The target is an Rrf2 family transcriptional regulator from Pseudomonadota.

Target sequence: MRLTAHTDYALRILLHVAVDPERLVSIAQVADAHAISRNHAMKVVNLLGNAGFLETVRGRNGGFRLGRPADQITLGEVVRLTEPNITPADCGNCLLQAACGLSAILRQAMSAFLAELDAHTLADAAAGTRLPFLLGVPS

Starting antibody Fv, numbered sequentially along each chain: VH: QVQLVQSGAEVKKPGASVKVSCKASGYTFTNHIMHWVRQAPGQGLEWMGYIFPKKGSTKYNEKFRGKATMTSDTSASTAYMELSSLRSDDTAVYYCARQNIFSMALDYWGQGTTVTVSS VL: DIVMTQSPSTLSASVGDRVTITCKASQDIYNYLAWYQQKPGKAPKLLISDATYLESGVPSRFSGSGSGTEFTLTISSLQPDDFATYFCQQYLKYPWTFGQGTKLEIK

Folding the sequences together gives this model.
Amino acid sequence: MRLTAHTDYALRILLHVAVDPERLVSIAQVADAHAISRNHAMKVVNLLGNAGFLETVRGRNGGFRLGRPADQITLGEVVRLTEPNITPADCGNCLLQAACGLSAILRQAMSAFLAELDAHTLADAAAGTRLPFLLGVPS
Amino acid sequence: QVQLVQSGAEVKKPGASVKVSCKASGYTFTNHIMHWVRQAPGQGLEWMGYIFPKKGSTKYNEKFRGKATMTSDTSASTAYMELSSLRSDDTAVYYCARQNIFSMALDYWGQGTTVTVSS
Amino acid sequence: DIVMTQSPSTLSASVGDRVTITCKASQDIYNYLAWYQQKPGKAPKLLISDATYLESGVPSRFSGSGSGTEFTLTISSLQPDDFATYFCQQYLKYPWTFGQGTKLEIK
Repeated sequence: MRLTAHTDYALRILLHVAVDPERLVSIAQVADAHAISRNHAMKVVNLLGNAGFLETVRGRNGGFRLGRPADQITLGEVVRLTEPNITPADCGNCLLQAACGLSAILRQAMSAFLAELDAHTLADAAAGTRLPFLLGVPS
Repeated sequence: QVQLVQSGAEVKKPGASVKVSCKASGYTFTNHIMHWVRQAPGQGLEWMGYIFPKKGSTKYNEKFRGKATMTSDTSASTAYMELSSLRSDDTAVYYCARQNIFSMALDYWGQGTTVTVSS
Repeated sequence: DIVMTQSPSTLSASVGDRVTITCKASQDIYNYLAWYQQKPGKAPKLLISDATYLESGVPSRFSGSGSGTEFTLTISSLQPDDFATYFCQQYLKYPWTFGQGTKLEIK
């Protein structure tokens, strides 16, 4: 299974700002640091800002920073925001078809995956990362 | 089958507290976030917050911070919401509702608990 | 906070009518919108999630459309069981918010 580039970039941007929550970061900075196109980074930052994960500050010295405490952002809520088709395919009334059995198993597997992500926060993920070292931020 | 059964109606005086329970069955209680929603008489629906039973973590609508306290008992598959310092404008029906793990929409609701606050 | 505005507040219709209820969000909420049906004295029932996904067990005469800031619930041929209050709800950003409701009454 592979998460989309959209989700991958969202997690990278959130981790980037989580290691120094008070520091404003620009689109150019996150795009350069993570090898993300500027256009794609702008779309992700806009989505995260609209959802309240990021706070944007306008003006000459503006940028964005973490909009909620990192220990109050679950990985599950990020993935649900950024994965456009997280809900498994459903054939409606599929009790009469063999595909319903496989769909039910896949739904159960996806449920376990999301429940595990809901149990972990952005702070948990940031604690295990080398980003503070790579960005020159004291741990 | 998924079922949420709430505690019975309560009549309280101003200044009292009330604790509403929501007993879940038919699913893995710890895998789903449980929300609380209120509906004042003749009014619409208002989101109060949630608890995630697996972690005990909570999020509150700021309007209800300090008013509502959400807890759970995973061994009893039961969520609780306590309202403190009750006032007459706390009179409402209080619902628990399960978050669908995929869509985040509220897919199953308890029957509601009427809390009446009167002198 | 994201404000959800429903129109109309009250709708009178007859069995067999096609009815449309509109919900507007105060900001882009993409497709993070649900529709609920509530009958008097009962809990709300989820009809539609993600703006357009019809929940299991919900009659196919119900449909949702829209994205961004404008959303529509349509009942293609109204049945007696459909007279109720309908709520939209956004789940993009906390606090989660509901529309004020649309009461669908028998004409």

All structures and effects on binding are computed predictions, presumably plausible but not measured.

## Variant 1: heavy-chain K55D/light-chain Y30R

Heavy-chain K55D/light-chain Y30R ranks far lower than its parent, the starting design. In the parent, heavy-chain K55 in CDR-H2 rests against target A119 and hydrogen-bonds to its backbone. Light-chain Y30 in CDR-L1 lies against target L47 and hydrogen-bonds to target N46 and N50. The variant cannot be placed reliably on the target, so its contacts are unknown. The charge reversal, the loss of the aromatic ring or both may be responsible, and neither substitution is kept.

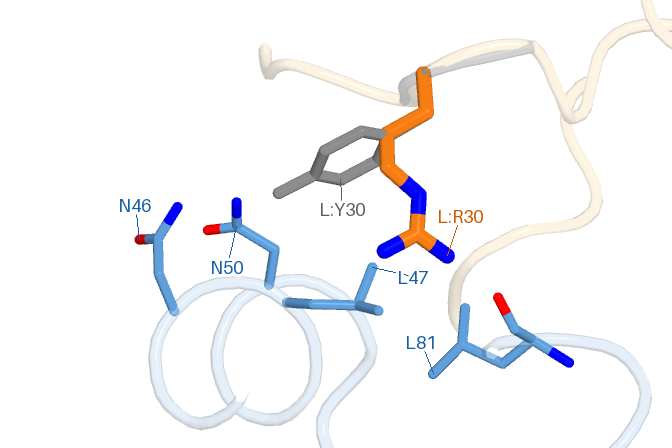
Light-chain Y30R is overlaid on the parent's pose near target N46, L47 and N50, with the old side chain gray, the new one orange and target residues blue. Dashes in these pictures mark polar contacts in a single prediction; the text counts only contacts that most of the models share.

## Variant 2: heavy-chain I101V/F102A

The predicted effect of heavy-chain I101V/F102A is strongly negative. These CDR-H3 residues together cover a broad patch in the parent. Heavy-chain I101 meets target S111, L114 and A115, and its backbone hydrogen-bonds to target R80, while heavy-chain F102 contacts target T87, P88, M110, S111 and L114. Shortening both side chains probably sacrifices hydrophobic burial, although the variant yields no dependable binding geometry to confirm this. The parent is retained.

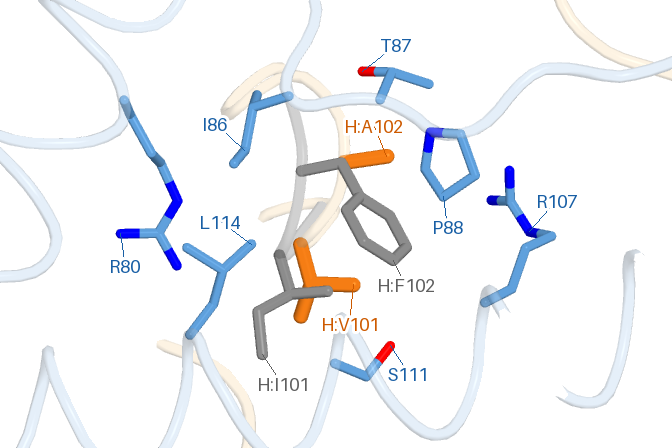
Heavy-chain I101V/F102A is overlaid on the parent's pose beside target R80, T87, P88, S111 and L114.

## Variant 3: heavy-chain F102S

Heavy-chain F102S is a poorer predicted binder and is dropped. A small, polar serine cannot span the surface that phenylalanine covers, from target loop residues T87 and P88 to the helix bearing M110 and L114. The variant's placement is again uncertain, so lost packing is an inference, but the single substitution shows that this position matters to the prediction in its own right.

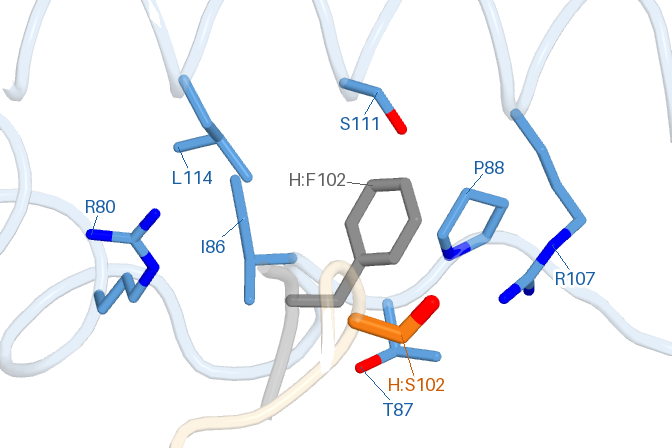
Heavy-chain F102S is superimposed on the parent's pose near target T87, P88, S111 and L114.

## Variant 4: light-chain L92I

Light-chain L92I ranks about level with the parent. Leucine at this CDR-L3 position touches target N50 and A51, whereas isoleucine touches target A51 and L81. The two side chains are alike in size and hydrophobicity, and the exchange of contacts appears to be an even one. Leucine stays.

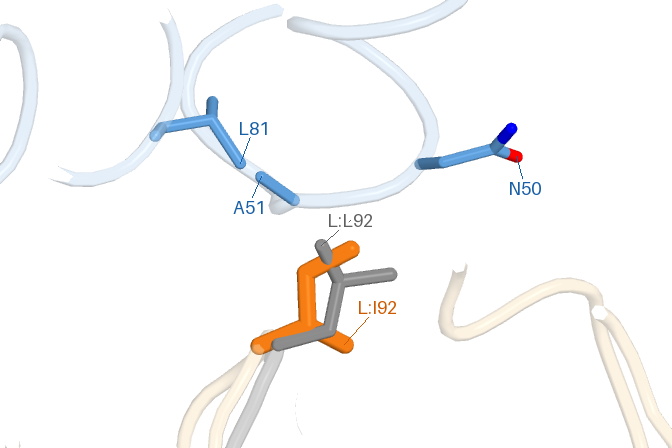
Light-chain L92I is shown with target N50, A51 and L81.

## Variant 5: light-chain Y32R

With light-chain Y32R, the design ranks higher. Both tyrosine and arginine at this CDR-L1 position lie against target L81 and hydrogen-bond to the backbone of target R80 and L81, so the contacts alone do not explain the gain. One possibility is that the flexible, positively charged arginine is a better hydrogen-bond donor to those backbone carbonyls. This variant becomes the parent.

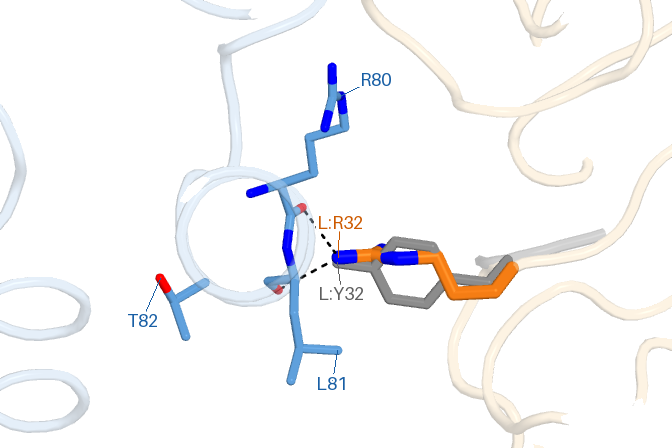
Light-chain Y32R is shown beside target R80, L81 and T82.

## Variant 6: heavy-chain N31D/S57R

Heavy-chain N31D/S57R is a better predicted binder than its parent. In CDR-H1, aspartate touches target A115 just as asparagine does. In CDR-H2, serine has no consistent contact with the target, whereas the longer arginine reaches the backbone of target D118 and forms a hydrogen bond. That bond is a plausible source of the gain, but neither substitution is tested alone. Both are carried forward.

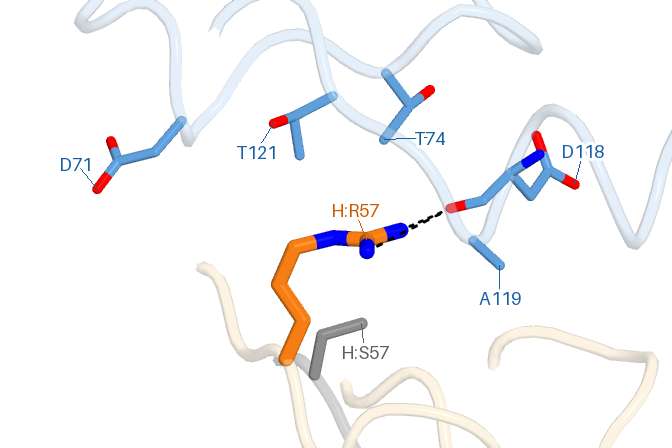
Heavy-chain S57R is shown with target D71, T74, D118, A119 and T121.

## Variant 7: heavy-chain K55W

Heavy-chain K55W has a large negative predicted effect and is not kept. Lysine in the current parent simply rests against target A119. Tryptophan preserves that contact and adds a hydrogen bond to the same residue's backbone, but heavy-chain I101 loses its contact with target L114. The bulky ring may shift the antibody along this helix, or the lysine's charge may be useful near the acidic target D118.

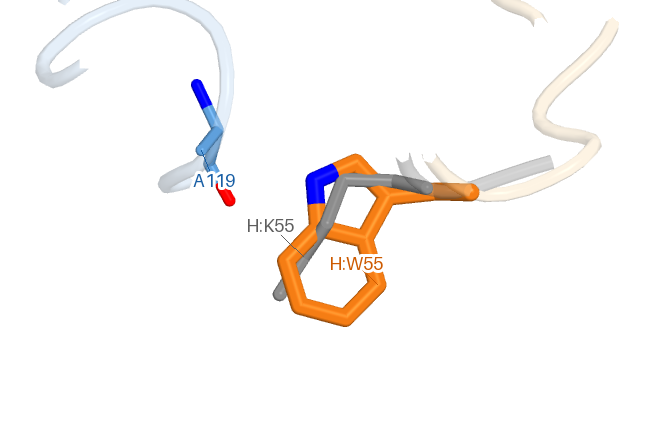
Heavy-chain K55W is shown next to target A119.

## Variant 8: heavy-chain I33H

The predicted effect of heavy-chain I33H is positive. Isoleucine at this CDR-H1 position makes no lasting contact with the target, while histidine sits against target D118. A polar imidazole ring plausibly suits an acidic neighbor better than a hydrocarbon does. A hydrogen bond also appears between light-chain Y53 and target D90, suggesting a small adjustment across the interface. The parent now carries heavy-chain I33H as well.

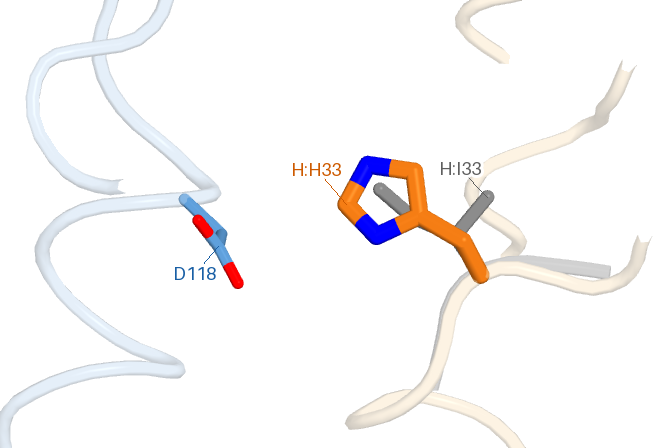
Heavy-chain I33H is shown beside target D118.

## Variant 9: light-chain Y53F/Y94G

Light-chain Y53F/Y94G ranks lower. In CDR-L2, phenylalanine lacks the tyrosine hydroxyl, and the hydrogen bond to target D90 gives way to a nonpolar contact with target A89. In CDR-L3, glycine removes the ring that lies against target R68. Heavy-chain R57 gains a contact with target T74, apparently too little to compensate. The cost cannot be assigned to either substitution, and both tyrosines remain.

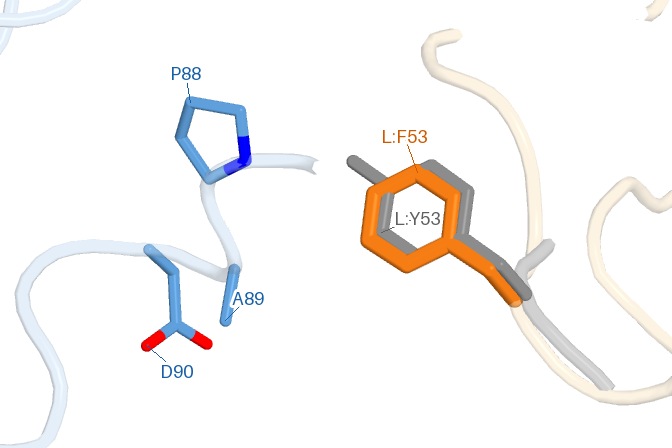
Light-chain Y53F is shown with target P88, A89 and D90.

## Variant 10: heavy-chain S103T/light-chain Y94R

Combining heavy-chain S103T/light-chain Y94R gives a poorer predicted binder. In CDR-H3, threonine makes fuller contact with target T87, which serine only grazes. Light-chain R94 forms a salt bridge with target E77 and a hydrogen bond to the backbone of target Q72, but it replaces the tyrosine ring beside target R68 with a like charge. Meanwhile, heavy-chain K59 no longer sits close to that target arginine. Lost ring packing and the new repulsion may outweigh the gains, though the threonine could also contribute. Neither substitution is kept.

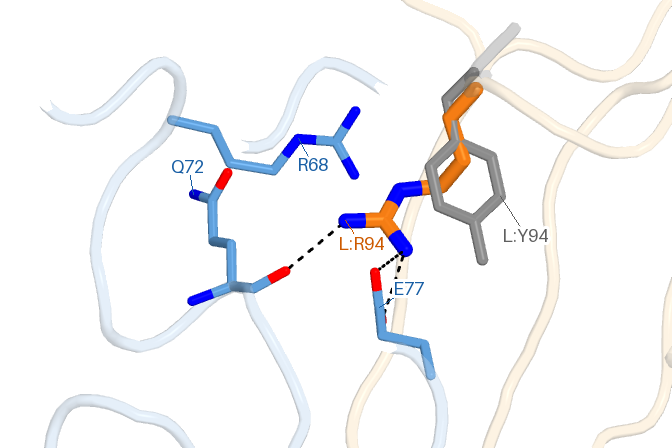
Light-chain Y94R is shown among target R68, Q72 and E77.

## Variant 11: light-chain Y30W

Light-chain Y30W ranks below the parent. Tyrosine here contacts target L47 and N50 and hydrogen-bonds to the latter. Tryptophan gives up these interactions and leans on target L81, while light-chain R32 loses its hydrogen bond to that leucine's backbone. The larger ring seems to fit the site poorly and disturb its neighbor, so aromatic character alone appears insufficient. Tyrosine is retained.

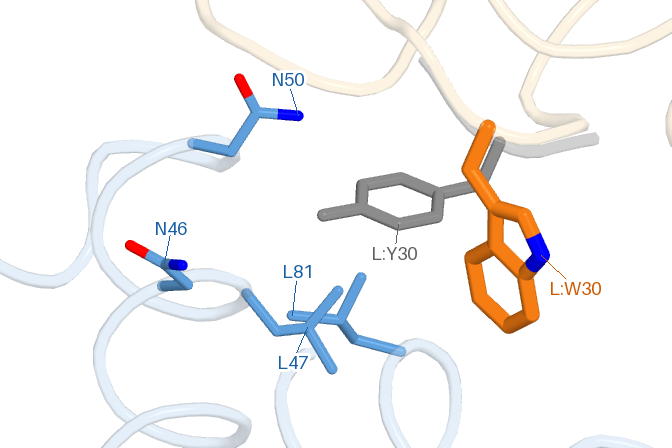
Light-chain Y30W is shown with target N46, L47, N50 and L81.

## Variant 12: heavy-chain F102L

The predicted effect of heavy-chain F102L is roughly neutral, and the parent is unchanged. Leucine keeps the phenylalanine's contacts with target R107, M110 and S111 but not those with T87, P88 and L114. Heavy-chain I101 also parts from target A115, and light-chain Y53 trades its hydrogen bond to target D90 for contact with target P88. Set against the serine and alanine variants, this suggests that heavy-chain position 102 needs hydrophobic bulk more than an aromatic ring.

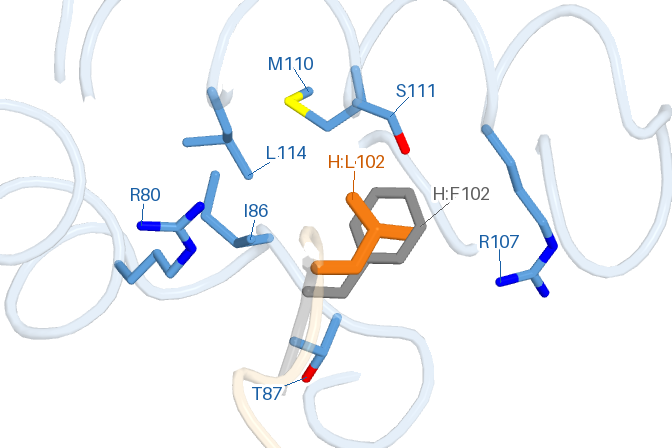
Heavy-chain F102L is shown near target T87, R107, M110, S111 and L114.

## Variant 13: heavy-chain K55W

Heavy-chain K55W, now made in the parent carrying heavy-chain H33, ranks far lower. As before, tryptophan keeps the lysine's contact with target A119 and adds a hydrogen bond to its backbone. This time the interaction lost is between light-chain Y53 and target D90. Variant 12 loses that bond without evident cost, so the contacts do not explain so large a drop. Every replacement of heavy-chain K55 removes a positive charge, which may be the common cause. Lysine stays.

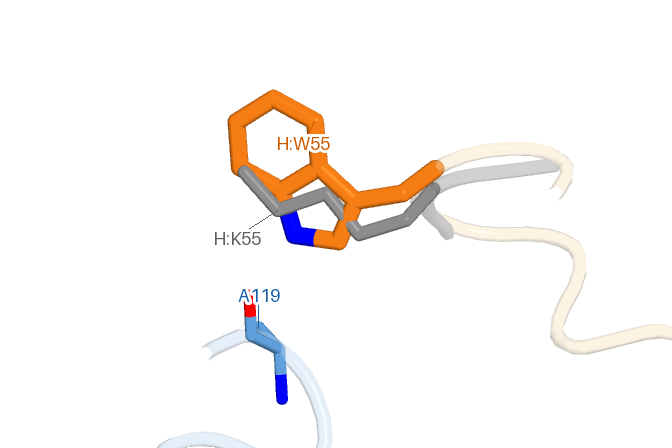
Heavy-chain K55W is shown alongside target A119.

## Variant 14: heavy-chain I101W/light-chain Y30T

Heavy-chain I101W/light-chain Y30T is a poorer predicted binder and is set aside. Tryptophan preserves the backbone hydrogen bond to target R80 and the contacts with target S111 and L114, but leaves target A115 for R107 and M110. It appears to crowd heavy-chain F102, which loses target M110 and S111. The short threonine only brushes target L47 and lacks the tyrosine's hydrogen bond to target N50. Elsewhere, heavy-chain F52 picks up target A115, and light-chain Y53 loses its bond to target D90. Either substitution could account for the decline.

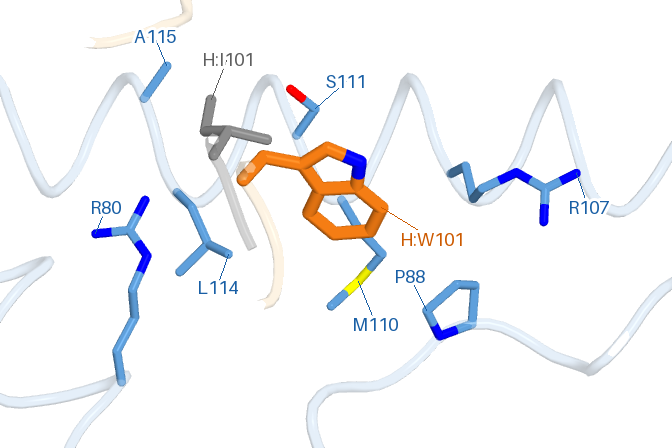
Heavy-chain I101W is shown with target R80, R107, M110, S111, L114 and A115.

## Variant 15: heavy-chain F52L

Heavy-chain F52L leaves the ranking essentially unchanged. Phenylalanine in CDR-H2 lies against target D118 and A119, which leucine scarcely reaches. Heavy-chain R57 gains a hydrogen bond to the backbone of target A119, while heavy-chain F102 loses target T87 and light-chain Y53 loses its bond to target D90. These changes may roughly cancel, and the substitution is not adopted.

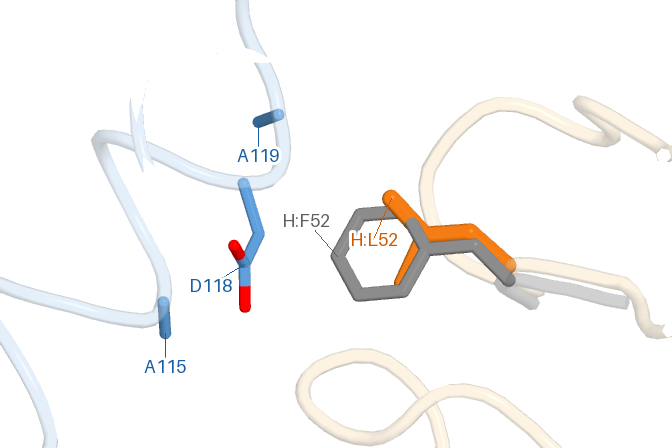
Heavy-chain F52L is shown beside target A115, D118 and A119.

## Final design

The highest-ranking design is variant 8, which carries heavy-chain N31D/I33H/S57R and light-chain Y32R. It is a far better predicted binder than the starting design, and its interface is modelled with confidence.

Final sequence: VH: QVQLVQSGAEVKKPGASVKVSCKASGYTFTDHHMHWVRQAPGQGLEWMGYIFPKKGRTKYNEKFRGKATMTSDTSASTAYMELSSLRSDDTAVYYCARQNIFSMALDYWGQGTTVTVSS VL: DIVMTQSPSTLSASVGDRVTITCKASQDIYNRLAWYQQKPGKAPKLLISDATYLESGVPSRFSGSGSGTEFTLTISSLQPDDFATYFCQQYLKYPWTFGQGTKLEIK

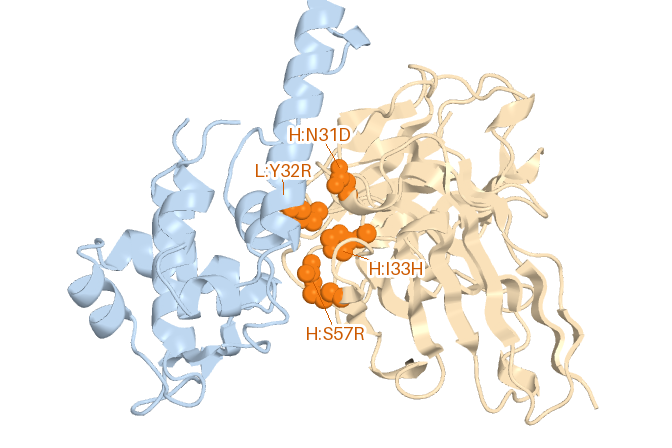
The final complex is shown with the target pale blue, the binder pale orange and the side chains that differ from the start as orange spheres.

## What the predictions favor

The predictions favor a hydrophobic CDR-H3 against the target helix spanning R107 to A115 and the adjoining loop at T87 and P88. Heavy-chain position 102 needs a sizeable nonpolar side chain, with phenylalanine and leucine about equal and serine disfavored. Isoleucine is the supported choice at heavy-chain position 101, although smaller and larger replacements are tested only alongside other substitutions.

Around target D118 and A119, polar and basic heavy-chain residues fare best: histidine at 33, lysine at 55, and arginine at 57 in combination with aspartate at 31. Tryptophan at heavy-chain position 55 is strongly disfavored, whereas position 52 accepts phenylalanine or leucine.

In the light chain, the predictions favor tyrosine at 30, facing target L47 and N50, and arginine at 32, facing the backbone of target R80 and L81. Light-chain position 92 tolerates leucine or isoleucine. Paired substitutions tentatively support keeping light-chain Y94 against target R68, while the bond from light-chain Y53 to target D90 appears dispensable.

Overall, the predictions argue against stripping hydrophobic bulk from CDR-H3 and against introducing large rings that unsettle neighboring contacts. An added hydrogen bond or salt bridge does not by itself make a better predicted binder.